A lone histidine stands on the helical binding face of this target, a DUF3077 domain-containing protein from Gammaproteobacteria. Nearby, glycines leave the backbone exposed, while methionines and leucines offer a nonpolar surface to an 89-residue minibinder. Every structure and binding effect described here is a computed prediction, presumably a sensible guess, and none has been measured.

Target sequence: MSLGNWNGLLPKHEAIKEMSTDELRKTADSTKEYACVLAHGISGIGNLLACTASNGETGLSDQAVTSVGWMLESMGTLISNLVDTQAAAEYHLQAKLPRA

Starting binder: SPSESVDAEELRELYSGYMSEEDIERAVEDAEENPASGLFIVGVFIVLKDGDLSPEELQEFAFELADAIMEGADMEEIIEIAEEFKEEN

Backbone model:
């Protein structure tokens, strides 16, 4: 199975506090990149909807439009959770950096 | 790199019969400007054009696409991922 339903797979705040500097950097970087790719995906879906709806030629079925709606809802929730995790990782990383 | 992101002729072939020629050229142009978005559209289009997938299946597919794109998948790999996902669901 891929990373499906990973709203529950993101590290909890307690786990983030326990991470090393390297783990915090990787978490912050990966959550940022995942969020960026998902945001590009939302942009792509918007383009698809505009192209198919503007002339009606292909026409997405009502069910396909409903499925796109659910996909956008899931992607938005995932992005929100990824951004929250990124912010937590960056906060704790900054707290662990040498004060030099 | 931008030169290896999306193949315009493959996009035209993929979208042929599903969009107007004007919309196909817009989709190609947009994909050349934003390769990650273009790759995501390809995967979603393949799944949705025949589509009766559940919200849960679409959520899982979005994860697979994002992960593949992050790992540097090209257009052919995205097509393969989408086609295999359809066969499993």
């Amino acid at each position: 199975m891929s990373l499906g339903n990973w709203n529950g797979l993101l590290p909890k705040h307690e786990a983030i506090k326990e991470m090393s500097t390297d783990e915090l950097r990787k978490t912050a970087d990966s959550t940022k990149e995942y969020a960026c790719v998902l945001a590009h995906g939302i942009s792509g879906i918007g383009n698809l909807l505009a192209c198919t709806a503007s002339n009606g030629e292909t026409g997405l079925s009502d069910q396909a439009v409903t499925s796109v709606g659910w996909m956008l809802e899931s992607m938005g929730t995932l992005i929100s959770n990824l951004v929250d995790t990124q912010a937590a990782a960056e906060y704790h990383l900054q707290a662990k950096l040498p004060r030099a | 790199s931008p030169s290896e992101s999306v193949d315009a002729e493959e996009l035209r072939e993929l979208y042929s019969g599903y969009m107007s020629e004007e919309d196909i050229e817009r989709a190609v142009e947009d994909a050349e400007e934003n390769p990650a978005s273009g790759l995501f559209i390809v995967g979603v289009f393949i799944v949705l054009k025949d589509g009766d997938l559940s919200p849960e299946e679409l959520q899982e597919f979005a994860f697979e696409l994002a992960d593949a794109i992050m790992e540097g998948a090209d257009m052919e790999e995205i097509i393969e991922i989408a086609e295999e996902f359809k066969e499993e669901n």

Each trial is compared with the parent, the best design up to that point. Mutations always belong to the binder.

## Position 37

What happens if we make Ser37→Asn in helix 3? Predicted binding weakens sharply. The serine lies against target His40 and hydrogen-bonds to the backbone of His40 and Gly44, whereas the asparagine variant cannot be placed reliably. So close to the target's main chain, there is probably little room for a larger side chain.

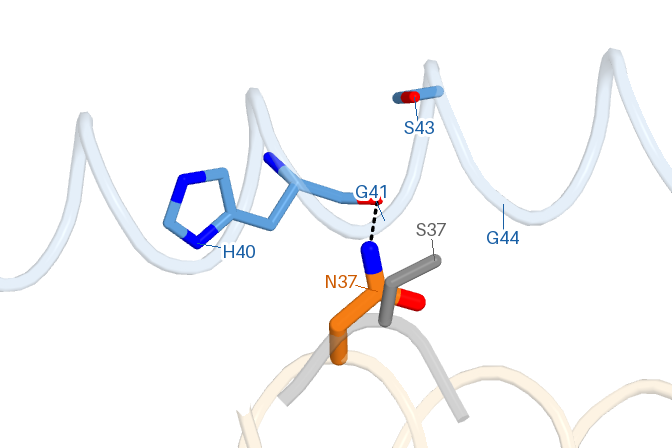
Ser37→Asn, with the old side chain gray, the new one orange, and target His40, Gly41, Ser43 and Gly44 blue. The close-ups each come from a single predicted structure, whose polar contacts are dashed; the text follows the consensus of the predictions, so the two can differ.

## Positions 23, 26 and 37

How about Ser37→Ala, with Asp23→Ala and Arg26→Lys in helix 2? The ranking hardly moves, and the parent stays. Ala37 gives up the hydrogen bonds but still meets target His40, Ala23 keeps the contact with target Cys51, and neither residue at 26 engages steadily. Small size may matter more at 37 than the hydroxyl does.

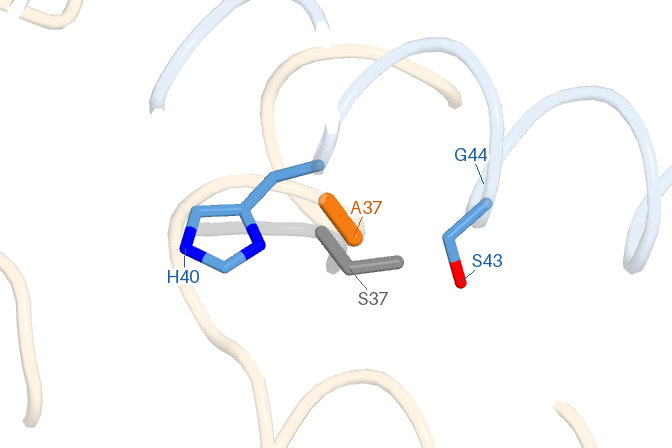
Ser37→Ala beside target His40, Ser43 and Gly44.

## Positions 48 and 58

What do you expect from Leu48→Trp in helix 3 and Leu58→Thr in helix 4? Predicted binding is about the same, so neither is kept. The binder's Leu48 only grazes target Val68, while tryptophan reaches the target's Leu48, Leu49, Leu60, Ala64 and Val68. Thr58 retains target Met71 and trades packing on Ser67 for hydrogen bonds to Ser74 and the Trp70 backbone. But the binder shifts, losing contacts at target His40 and Gly44, which may cancel the gains.

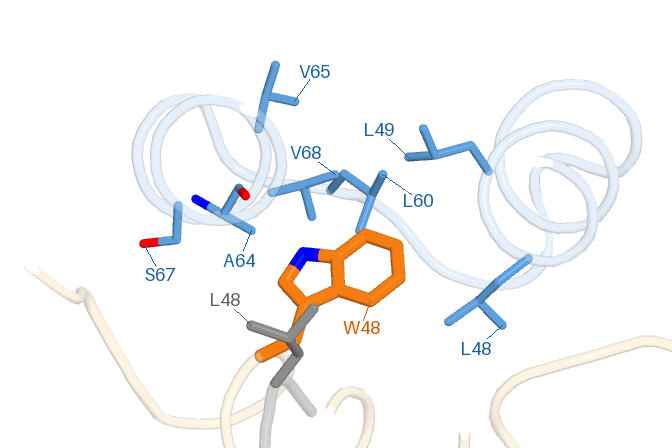
Leu48→Trp among target Leu48, Leu49, Leu60, Ala64 and Val68.

## Positions 53 and 58

What if two leucines turn aromatic, Leu53→Tyr in a loop and Leu58→Phe? This is a poorer predicted binder. In the parent, the Leu53 backbone hydrogen-bonds to target Ser67, and Leu58 rests on target Ser67 and Met71. The variant has no dependable placement. A rigid ring at 58 might crowd that helix, though the two mutations are not separated here.

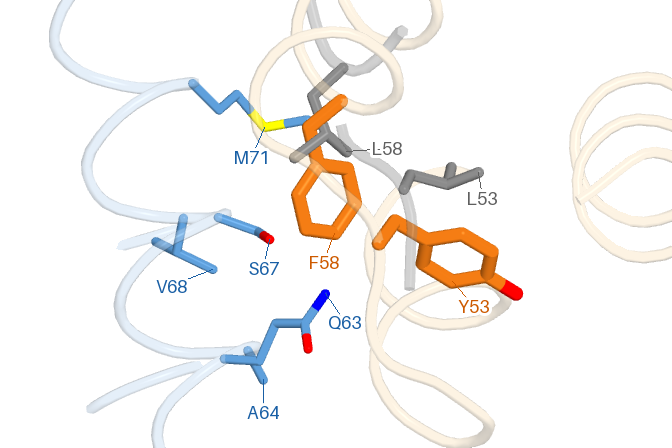
Leu58→Phe and Leu53→Tyr near target Gln63, Ser67 and Met71.

## Positions 37 and 59

Where does Ser37→Leu land when paired with Gln59→Glu in helix 4? It ranks lower. Leu37 touches target Ser43 and Gly44 without serine's hydrogen bonds, and neighbouring Ala36 loses target His40. Glu59 keeps target Ser74 and adds Leu78. The result fits a preference for something small at 37, although the new charge at 59 could contribute.

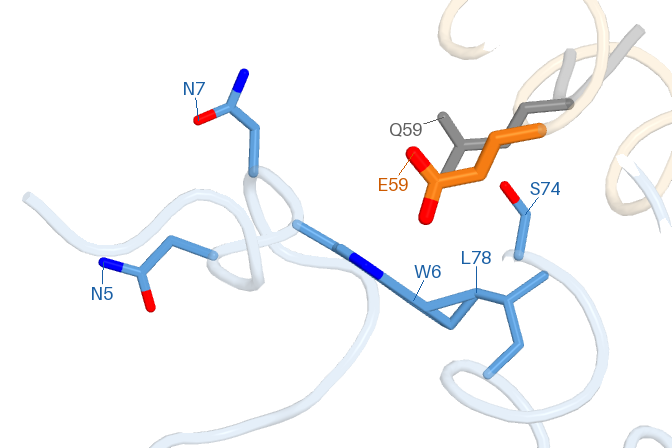
Gln59→Glu with target Trp6, Ser74 and Leu78.

## Positions 18, 48 and 58

And Tyr18→Arg in a loop, together with Leu48→Lys and Leu58→Thr? These are predicted to weaken binding greatly, and no clear bound arrangement emerges. Tyr18 lies against target Thr58 in the parent, and position 48 faces nonpolar target Val68, where a charge could be costly to bury. Since Thr58 in the binder is tolerated in an earlier combination, suspicion leans toward the two positive charges.

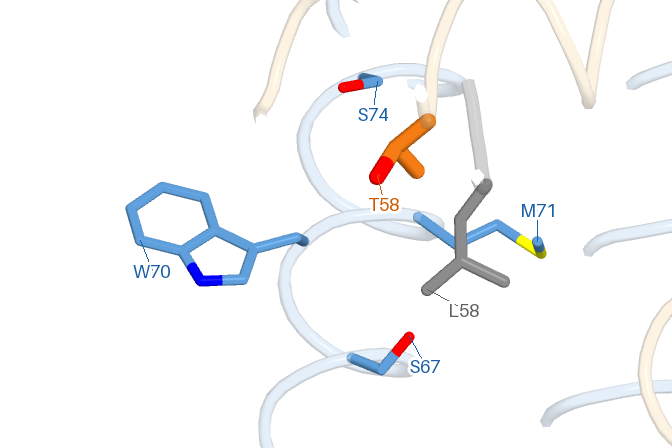
Leu58→Thr facing target Ser67, Trp70, Met71 and Ser74.

## Positions 62, 63 and 66

How does helix 4 take Ala62→Val, Phe63→Thr and Ala66→Trp? The variant ranks far lower, with its docking left uncertain. In the parent, Ala62 meets target Met71 and Met75, Phe63 meets target Leu3, Trp6 and Leu78, and Ala66 fits against target Tyr34 and Leu38. Forcing tryptophan into an alanine's space is a plausible cause, but it is not tested alone.

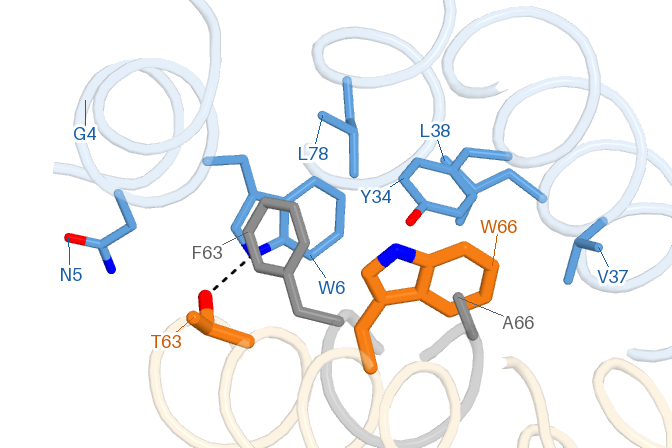
Phe63→Thr and Ala66→Trp near target Trp6, Tyr34, Leu38 and Leu78.

## Positions 40 and 67

What follows from Phe40→Thr in helix 3 and Asp67→Ser in helix 4? We get a much poorer predicted binder, with no trustworthy complex. Phe40 covers target Gly41 and Met75, and Asp67 hydrogen-bonds to target Tyr34. A glycine leaves a hollow that a ring can fill, so the shorter replacements may sacrifice both that fit and the polar contact.

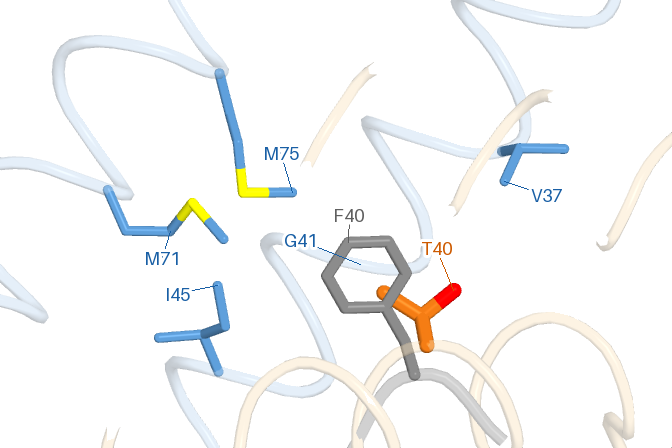
Phe40→Thr opposite target Gly41, Ile45, Met71 and Met75.

## Position 36

What about Ala36→Ile, alone in helix 3? It is predicted to strengthen binding and becomes the parent. Alanine reaches only target His40, while isoleucine spans His40 and Val37. Its branched hydrocarbon probably covers nonpolar surface that a methyl leaves open. Elsewhere, binder Met19 and Arg26 pick up target Thr52 and Cys51, though the hydrogen bond to target Ser67 goes.

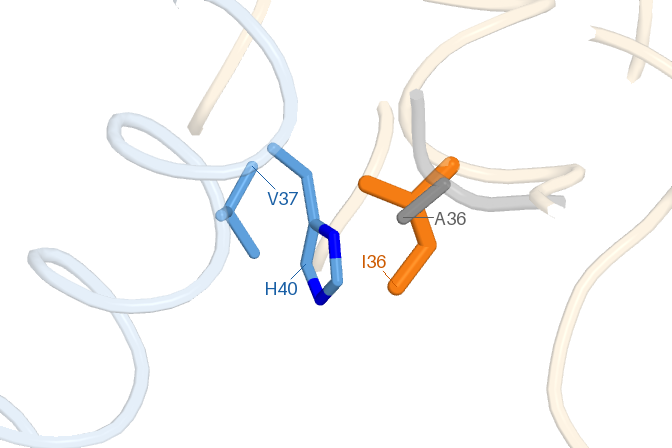
Ala36→Ile beside target Val37 and His40.

## Positions 30, 48 and 62

How would you rank Asp30→Leu in helix 2, combined with Leu48→Trp and Ala62→Arg? It comes out far lower, and the binder finds no convincing position. Asp30 lies against polar target Asn47, and Ala62 brushes target Leu38, Met71 and Met75. Tryptophan at 48 is tolerated earlier, so the likelier problems are a long, charged arginine among those nonpolar residues or a leucine against the asparagine.

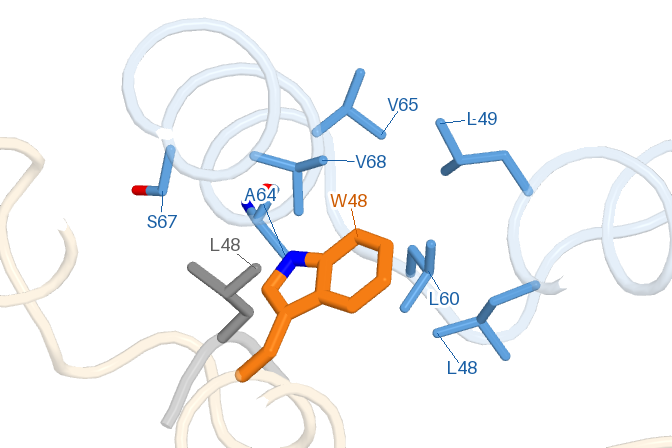
Leu48→Trp with target Leu48, Leu60, Ala64 and Val68.

## Positions 45, 53 and 59

What comes of Phe45→Leu in helix 3, with Leu53→Tyr and Gln59→Asn? The result is a better predicted binder, and all three are carried forward. Leu45 touches target Leu48 as phenylalanine does, and position 53 still only skims target Ser67. Asn59 keeps target Ser74 but lacks glutamine's hydrogen bond to Trp6. Binder Tyr18 gains target Leu60 while other contacts disappear, so the contacts offer no clear explanation.

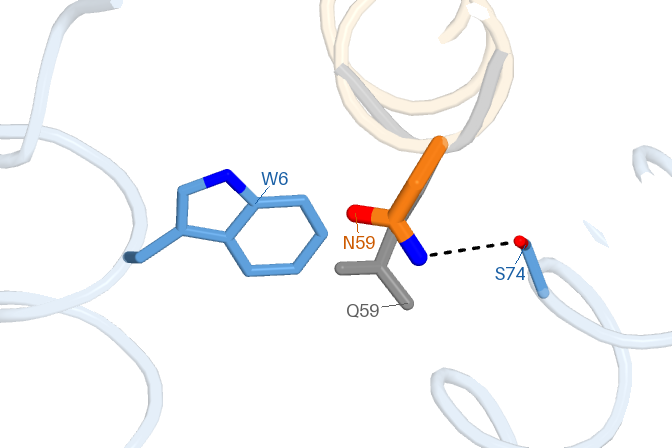
Gln59→Asn near target Trp6 and Ser74.

## Position 63

What does Phe63→Thr do by itself? It leaves predicted binding essentially unchanged, and the parent stands. Phenylalanine touches target Asn5, Trp6, Leu9, Tyr34 and Leu78, of which threonine retains only Trp6. New contacts elsewhere, including a hydrogen bond from binder Asp52 to target Gln63, may compensate. A residue with many neighbours can still be replaceable.

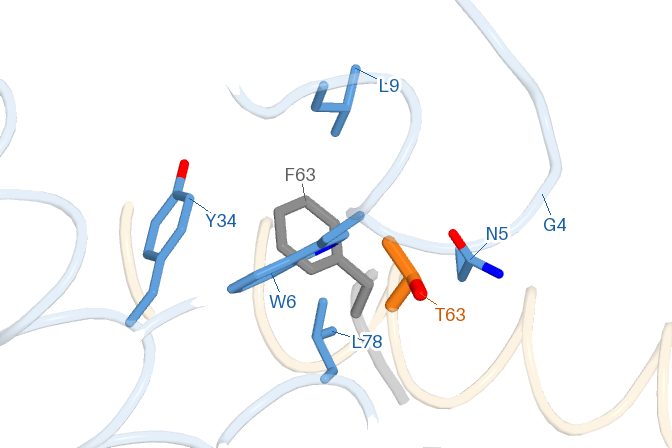
Phe63→Thr among target Trp6, Leu9, Tyr34 and Leu78.

## Positions 62 and 70

Which way do Ala62→Val and Met70→Leu, both in helix 4, move the design? It ranks higher and becomes the parent. Valine settles against target Met71 and Met75, which alanine scarcely reaches, while Leu70 keeps methionine's partners, target Glu33, Tyr34 and Val37. Binder Ser37 also regains its hydrogen bond to the target's His40 backbone. Better filling at 62 is a reasonable inference, but the credit belongs to the pair.

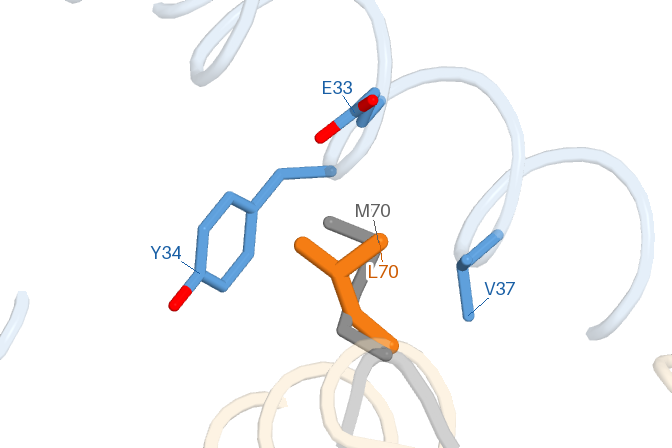
Met70→Leu against target Glu33, Tyr34 and Val37.

## Positions 19, 47 and 63

What of Met19→Trp in a loop, Val47→Glu in helix 3, and Phe63→Glu? Together they weaken predicted binding severely, leaving the complex unresolved. The parent's Met19 touches target Cys51 and makes a backbone hydrogen bond to target Thr58. Val47 lies at the edge of target Met71, and Phe63 sits among target Met1, Trp6, Leu9 and Tyr34. Carboxylates probably suit those largely nonpolar surroundings badly, and the tryptophan may add crowding.

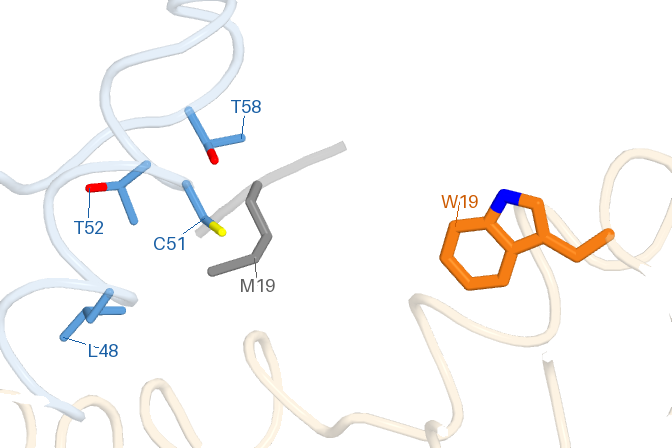
Met19→Trp, laid onto the parent's pose, near target Leu48, Cys51, Thr52 and Thr58.

## Positions 41, 63 and 70

How does Ile41→Ala in helix 3 fare alongside Phe63→Leu and Leu70→Met? The variant ranks about level with the parent, which is retained. Ala41 keeps target Gly44 but loses Ile45 and Leu48. Leu63 holds target Trp6 and exchanges the ring's other partners for Leu78, while Met70 meets the same residues as leucine. The contacts do not show why the lost packing costs so little.

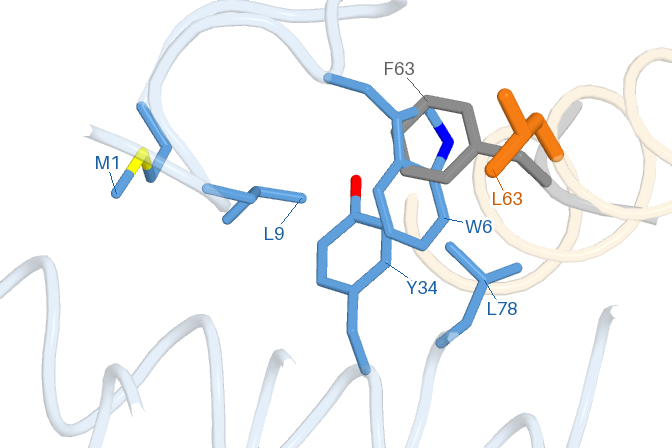
Phe63→Leu with target Met1, Trp6, Leu9, Tyr34 and Leu78.

## Positions 15 and 69

What would you guess for Tyr15→Phe in helix 1 and Ile69→Tyr in helix 4? They make a poorer predicted binder and are dropped. Position 15 loses its faint contact with target Leu48, and Tyr69 rests on target Val37 just as isoleucine does. Farther away, some packing is exchanged and binder Ser37 loses its bond to the target's His40 backbone. The interface may be subtly displaced, but neither mutation can be singled out.

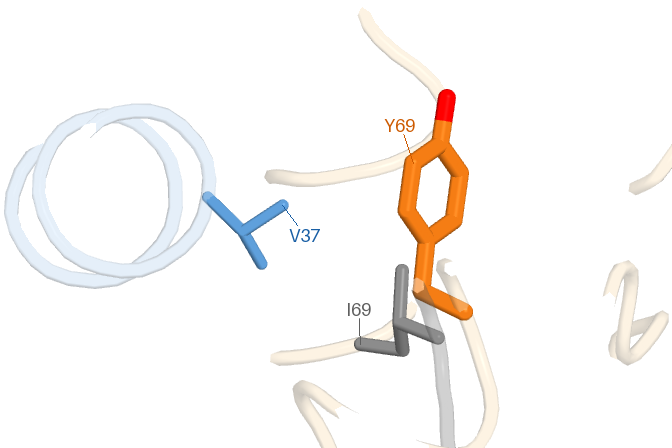
Ile69→Tyr beside target Val37.

## The design and its target

The best design overall carries Ala36→Ile, Phe45→Leu, Leu53→Tyr, Gln59→Asn, Ala62→Val and Met70→Leu, and is a far better predicted binder than the start.

Its sequence: SPSESVDAEELRELYSGYMSEEDIERAVEDAEENPISGLFIVGVLIVLKDGDYSPEELNEFVFELADAILEGADMEEIIEIAEEFKEEN

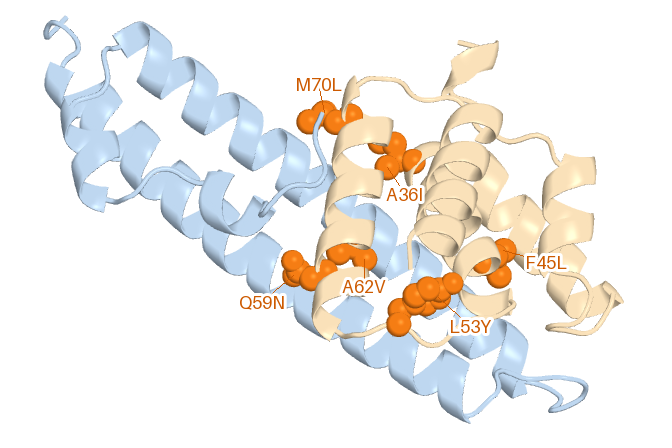
The whole final complex, with the target pale blue, the binder pale orange, and side chains that differ from the start as orange spheres.

So what does this target want? In binder helix 3, the predictions favor isoleucine at 36, across target Val37 and His40, and a small residue at 37, against the target's backbone. Those preferences have support from single mutations. Combined mutations suggest keeping phenylalanine at 40 over target Gly41, valine at 62 against target Met71 and Met75, alanine at 66, and aspartate at 67 to hydrogen-bond with target Tyr34. Medium-sized aliphatic residues at 45, 58, 69 and 70 complete the favored surface.

Binder position 63 accepts a smaller uncharged side chain, and 41, 48 and 58 show some latitude in combination. The predictions argue against larger residues at 37 and, less certainly, against aromatic bulk at 58, 66 and 69 or charges at 47, 48, 62 and 63, where the target is mostly nonpolar.